# Shaping a nanobody against an IraD/Gp25-like protein

A valine sits beside a glutamate on a strand of the target, the IraD/Gp25-like domain-containing protein from Lysinibacillus. The starting nanobody meets this strand and a nearby helical surface with its CDR2 and CDR3 loops. All structures and outcomes here are computed predictions, not laboratory measurements.

Target sequence: MTHQVTALNHVNGNATGVEGILQNVAFILSTFALPCPLRNYGMKPFQRLKKINTKRLIECIQRFEPRAIVVEVDYLGDINRGKLEPTVKVIVNEL

Starting nanobody: QVQLQESGGGTVQPGGSLKLSCSAAPESMSSLAIAGWFRQAPGQEREFVAGIFLRRDITYYADSVKGRFTISRDNAMNAVYLQMNSVKAEDTAVYYCAATRRNITIKDPDFYYYWGQGTQVTVSS

Modelled complex:
Amino acid sequence: MTHQVTALNHVNGNATGVEGILQNVAFILSTFALPCPLRNYGMKPFQRLKKINTKRLIECIQRFEPRAIVVEVDYLGDINRGKLEPTVKVIVNEL
Amino acid sequence: QVQLQESGGGTVQPGGSLKLSCSAAPESMSSLAIAGWFRQAPGQEREFVAGIFLRRDITYYADSVKGRFTISRDNAMNAVYLQMNSVKAEDTAVYYCAATRRNITIKDPDFYYYWGQGTQVTVSS
């Protein structure tokens, strides 16, 4: 069973079990946004930054919420926000 | 120092089954974090098929193969397998075994450092 998680926009103080795990992942995601590129450039430096950010994000999740196993990371961007927000698909392993 | 070698490819009829093997040497599969199978059909990009988080023994599948394919490992044989059941014409591709020491992401080929040479699977009626 996989779950899609985005950066936390609301907090449930009573979250337990799977919901609590997903909320913890969402908190971590909120700290890994990237600047949205406003121009076409050579792309290698940005792709390299994206890879580094993805690695650090997954390592952070592994350290602080090991019950969530990341299977996919994507970045969603919006010109109006000026940032690329990470989203993840996770398997929740309560063991 | 890990070399991956695929075997078991060939021709199979639609609805049939085939088992692919991926052996590792000289290092043990246990020194790796993720192993997976990718495939590439002519004119297509390489796509994720199935993977296994080796330390947690957790499997993950592309939607297109879920319920039909099973990834497994055998520590004694130092191998990872892909059991392909109920094969379809769209499963025709070169299948690659891949692995990495880092427990990063299972679907992105850019994070896999070790690759086999590929084995052809052809589904034909």

Substitutions are always in the nanobody, and each variant is compared with the parent sequence, the best design so far. Numbering is sequential along each chain.

## R102Y + D110S

In CDR3, R102 lies near the like-charged target K55, while D110 forms a salt bridge with target K51. What follows when both become neutral?

The variant ranks worse. It has no reliable pose, so the cost of losing the bridge is only a possible explanation.

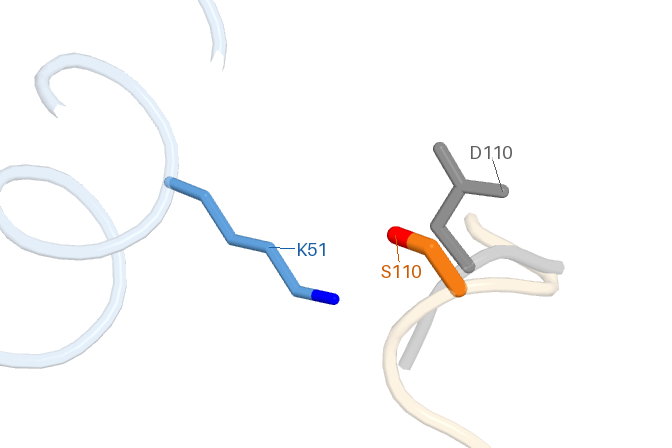
D110S beside target K51, with the old side chain gray, the new one orange and target residues blue. In every panel, a dashed line is a polar contact in that particular model; the discussion ignores those that don't recur across predictions.

## R56L + K107V

R56 in CDR2 touches target I69 and hydrogen-bonds to the target's P66 backbone; K107 in CDR3 pairs with target E72. How do hydrophobic replacements fare?

The modelled interaction gets stronger, making this the parent sequence. L56 still meets target I69 and V107 target E72, although binder I58 leaves I69. A new salt bridge between binder R102 and target E59 may offset the lost one.

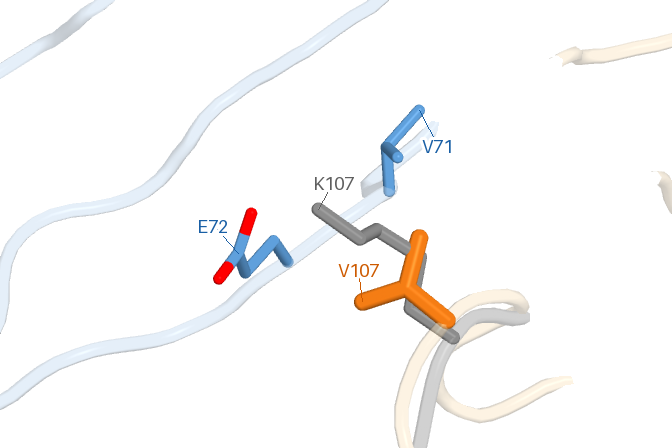
K107V beside target V71 and E72.

## Y60E + N103T + T105V

Y60 in CDR2 rests against target T2 and V71. In CDR3, N103's backbone hydrogen-bonds to target Q62, and T105 grazes the strand. What do an acid and two β-branched residues do?

They are expected to reduce affinity sharply, and no dependable pose emerges. A charge beside hydrophobic target V71 could contribute.

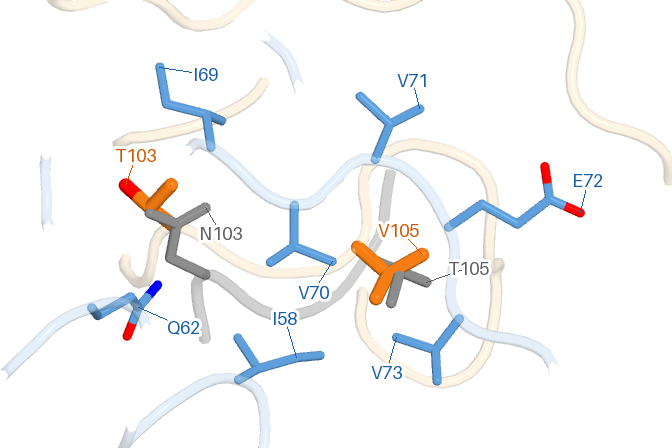
T105V and N103T near target I58, Q62 and V71.

## Y60F + N103Y + T105I + V107T

Y60 contacts target T2 and V71, N103 target Q62, and V107 target E72, while T105 skims the strand. What if all four change, with position 60 staying aromatic?

This variant ranks far worse. Keeping the ring is not enough, and without a trustworthy pose the cause stays open.

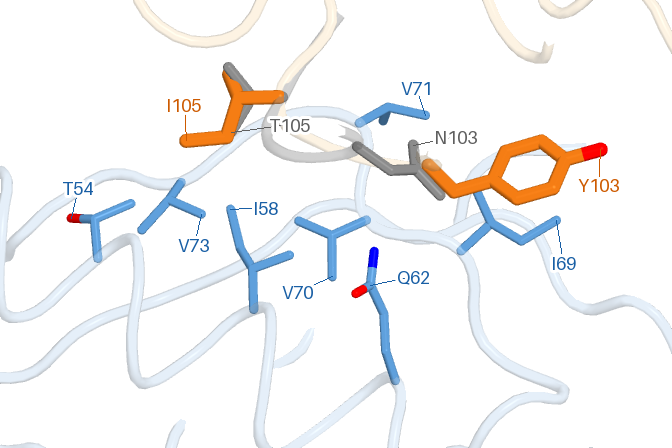
T105I and N103Y near target T54, I58 and Q62.

## F53L + N103Y + T105R + F111W

F53 in CDR2 lies on target I69, and F111 in CDR3 on target K51 and T54. N103 bonds to target Q62, and T105 brushes the strand. What if position 53 shrinks and the others grow?

The set is predicted to destabilize the complex greatly. CDR3 may be crowded, though the pose is too uncertain to tell.

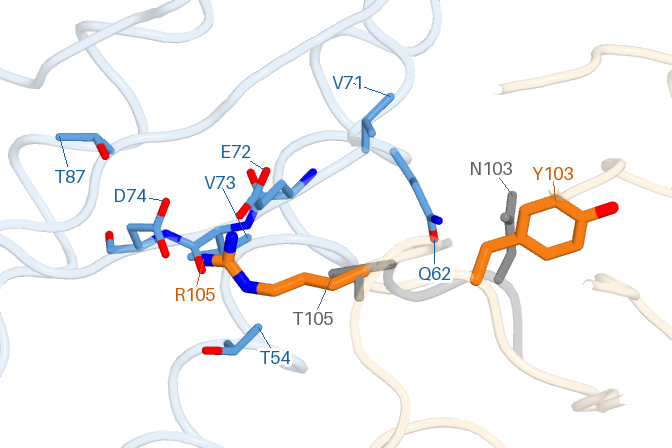
T105R and N103Y, overlaid on the parent's pose, near target T54, Q62 and V73.

## I104F + I106W

These CDR3 isoleucines touch target I58 and V71, respectively, with I106 also bonding to V71 backbone to backbone. How do aromatic rings compare?

They are expected to enhance affinity, and both are carried forward. F104 spans target K55, I58 and E59. W106 keeps the backbone bond, covers target I69 and V71, and hydrogen-bonds to the target's V70 backbone, while binder L56 leaves I69. Tryptophan's broad ring and NH donor plausibly suit this strand, but neither substitution is tested alone.

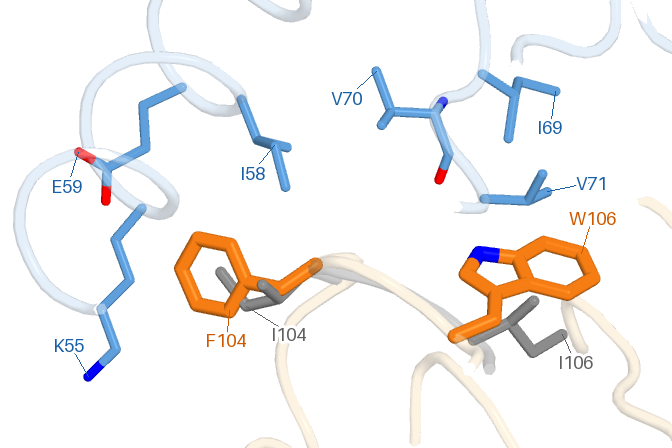
I104F and I106W near target K55, I58, I69 and V71.

## Y60W + N103G

Y60 leans on target T2 and V71, and N103's backbone bonds to target Q62. What comes of enlarging one and removing the other's side chain?

The modelled interaction gets much weaker, with no clear pose. Extra bulk or a more flexible CDR3 might be responsible.

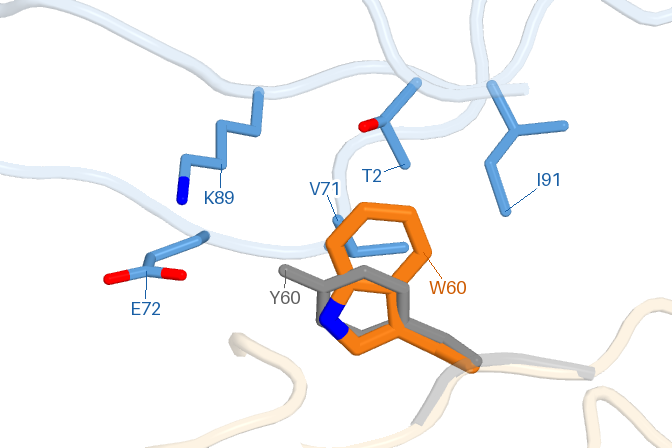
Y60W, overlaid on the parent's pose, near target T2, V71 and K89.

## F53W + I58F

In CDR2, F53 touches target I69, and binder I58 touches target I91 and N93. Do larger side chains matter here?

The ranking is about the same, so the parent sequence stays. W53 keeps target I69 and F58 adds it; binder W106 reaches target I91, and binder V107 bonds to the target's V71 backbone. More contacts need not mean a better design.

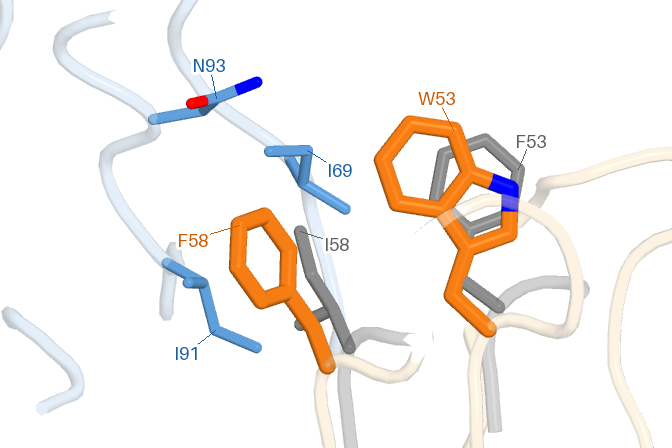
I58F and F53W near target I69, I91 and N93.

## T59S + Y60R + Y113W

T59 in CDR2 grazes target I91, Y113 in CDR3 grazes target K55, and Y60 covers target T2 and V71. How does replacing all three play out?

A large loss of affinity is predicted, and the pose is unresolved. Arginine may be a poor stand-in for a ring against valine.

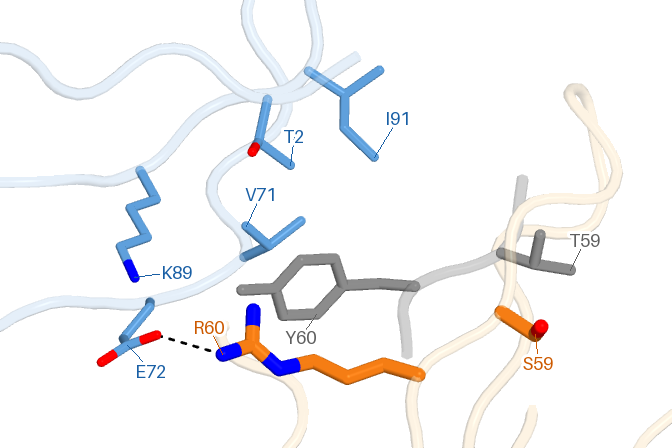
Y60R and T59S near target T2, V71 and I91.

## I58F + T105P

Binder I58 meets target I91 and N93, while T105 hydrogen-bonds to the target's V71 backbone. What do phenylalanine and proline bring?

Predicted affinity is essentially unchanged, and neither is kept. F58 adds target I69, and P105 nestles against target T54, I58 and V73. Binder Y60 gains target K89, but binder F104 loses target E59. Gains and losses may cancel.

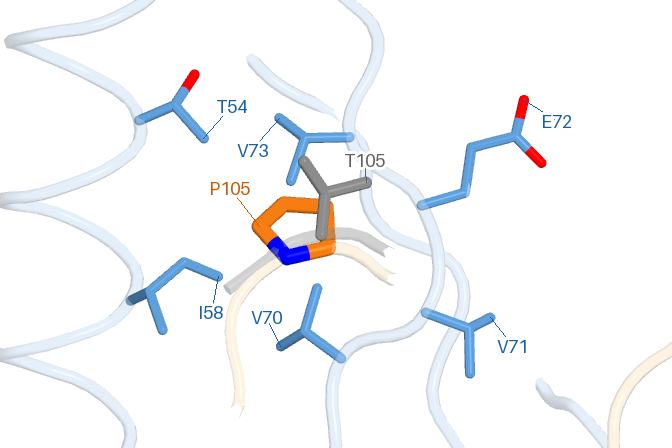
T105P near target T54, I58 and V73.

## L56R + F104A + T105P

L56 only brushes target I69 and N93, F104 covers target K55, I58 and E59, and T105 bonds to target V71. What if arginine returns and proline arrives beside alanine?

The combination is predicted to stabilize the complex and becomes the parent sequence. P105 contacts target T54, I58, E72 and V73, while R56 and A104 make only glancing contact. Binder V107 gains a backbone bond with target V71, and binder N103 now bonds to target Q62 through its side chain. A smaller neighbor may let proline settle between helix and strand, though R56 could also contribute.

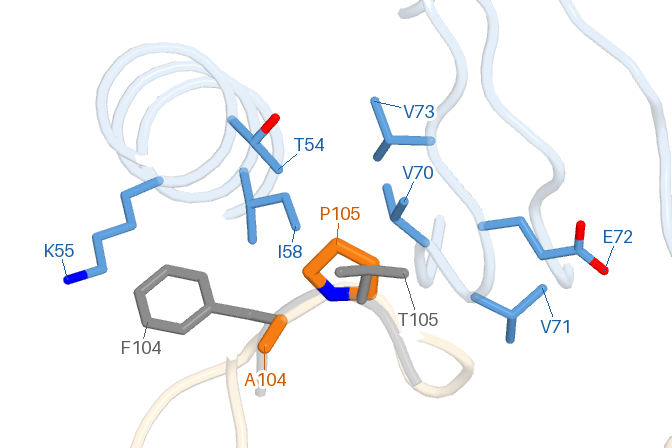
T105P and F104A near target T54, K55, I58 and V73.

## Y60W + N103F

Y60 now touches target T2, V71 and K89 and hydrogen-bonds to target E72; N103 bonds to target Q62. What is the effect of bulkier aromatics?

The variant ranks worse. W60 adds target I91 and F103 rests on target Q62, but both hydrogen bonds disappear, and the added packing apparently does not compensate.

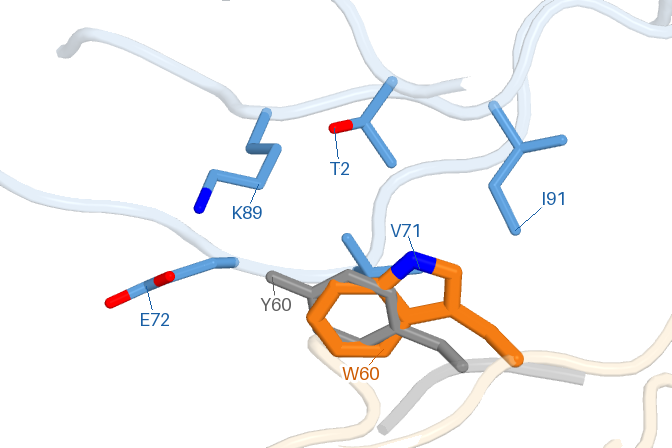
Y60W near target T2, V71, E72, K89 and I91.

## F53W + I58F + T100I + D110T

F53 meets target I69, and binder I58 target I91 and N93. In CDR3, T100 has no lasting contact, and D110 now holds target K51 only by a backbone hydrogen bond. How do these four substitutions fare together?

The modelled interaction gets stronger, and all four are kept. W53 and F58 both touch target I69, and T110 retains the backbone bond. Binder R56 bonds to target N93 and binder W106 reaches target I91, while binder R102 loses its salt bridge. The aromatic pair made little difference earlier, so the gain may depend on the remodelled CDR3 or the other two substitutions.

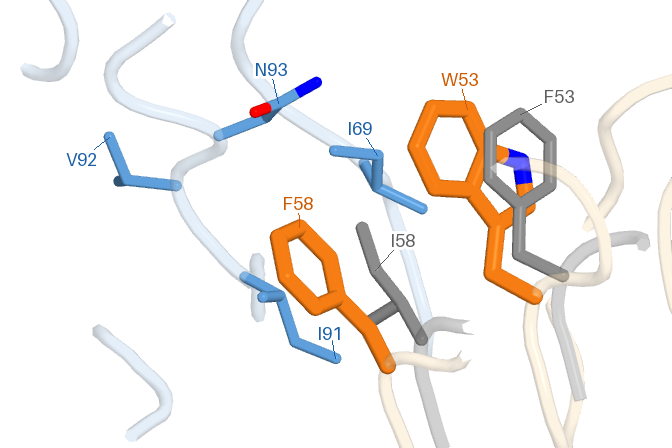
I58F and F53W near target I69, I91, V92 and N93.

## R56L + T59K + P105A

R56 bonds to target N93 and touches target L95, T59 skims target I91, and P105 sits against target T54, I58 and V73. What happens with leucine, lysine and alanine?

Affinity is expected to fall steeply. All three make only faint contact, although binder R102 regains target E59. Losing the proline's packing and the arginine's contacts is a likely cause.

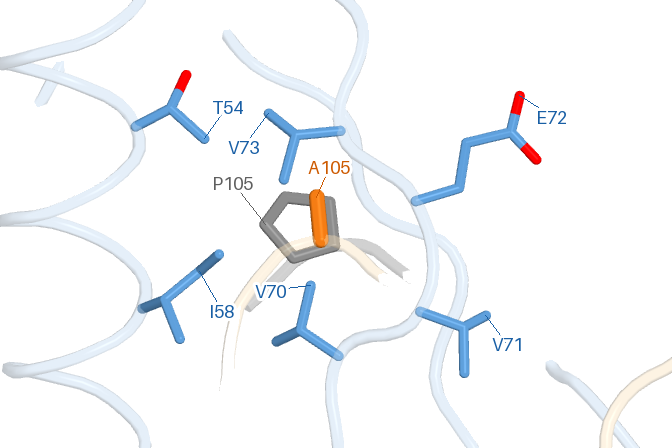
P105A near target T54, I58 and V73.

## T59E + W106N + V107W

T59 grazes target I91, W106 covers target I69, V71 and I91, and V107 touches target E72. What if tryptophan moves one position along and an acid enters CDR2?

The variant ranks far worse and cannot be placed reliably. Asparagine is probably too small and polar for that hydrophobic patch, though the other substitutions may matter too.

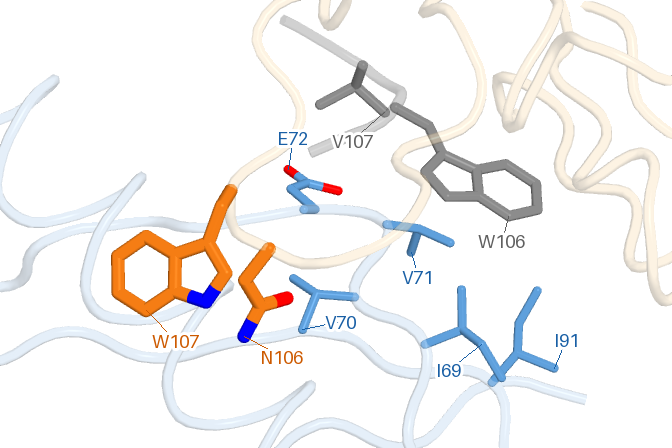
W106N and V107W, overlaid on the parent's pose, near target I69, V71 and E72.

## R56E + T59N + N103V + W106S

R56 engages target N93 and L95, and W106 lies across the strand. T59 brushes target I91, and N103 target I58 and Q62. What results from replacing them all?

Severe destabilization of the complex is predicted, with no convincing pose. Removing the tryptophan is again a plausible cause, inseparable here from the charge reversal and other changes.

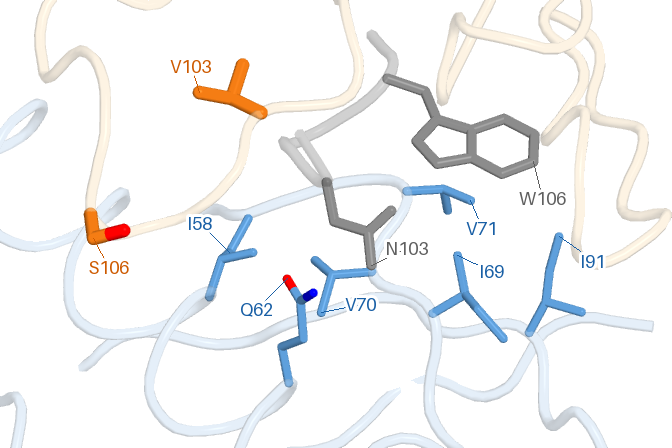
W106S and N103V, overlaid on the parent's pose, near target Q62, I69 and V71.

## R56Y + F58L + Y60K + F111W

R56 meets target N93 and L95; F58, target I69, I91 and N93; Y60, target T2, V71 and K89; and F111, target K51, T54 and K55. What does redistributing the rings do?

The modelled interaction gets far weaker. Y56 hardly reaches target N93, L58 loses both target isoleucines, and K60 bonds to target T2 but loses target K89. W111 keeps the same partners, which suggests that the cost lies in CDR2.

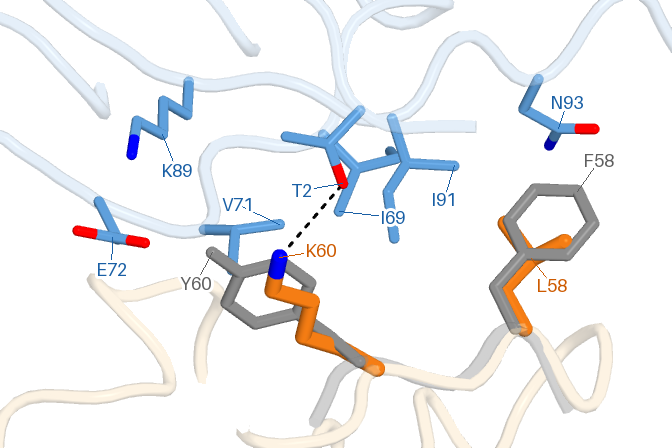
Y60K and F58L near target T2, I69, V71, K89 and I91.

## The final design and what the target favors

The best design comes from F53W + I58F + T100I + D110T and also carries F104A + T105P + I106W + K107V. It ranks far better than the start, with a confidently predicted interface.

Final nanobody: QVQLQESGGGTVQPGGSLKLSCSAAPESMSSLAIAGWFRQAPGQEREFVAGIWLRRDFTYYADSVKGRFTISRDNAMNAVYLQMNSVKAEDTAVYYCAAIRRNAPWVDPTFYYYWGQGTQVTVSS

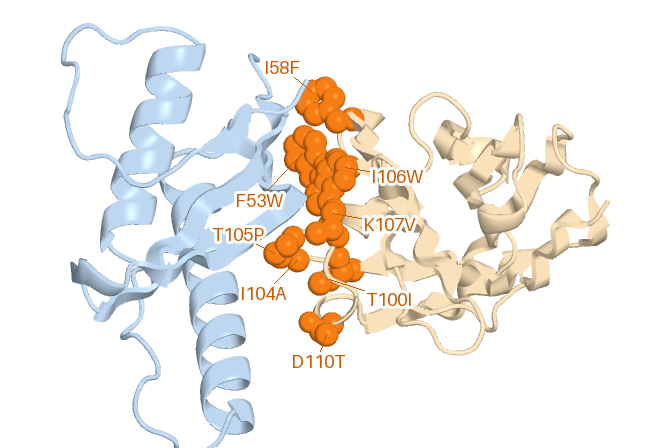
The final complex, with the target pale blue, the nanobody pale orange and side chains that differ from the start as orange spheres.

The predictions favor a CDR3 that pairs with the target strand, bonding to the target's V71 backbone from positions 106 and 107. They favor tryptophan at 106 over target I69, V71 and I91, and proline at 105, beside a small residue at 104, against target T54, I58 and V73. Binder F111 covers the helical surface, and the starting salt bridges appear dispensable.

In CDR2, the models prefer aromatics at 53 and 58 around target I69, arginine at 56 near target N93, and tyrosine at 60, which offers both a ring and a hydrogen bond. They argue against shrinking binder P105 or W106 and against replacing binder Y60 or N103. Every variant doing so ranks lower, although none isolates a single substitution.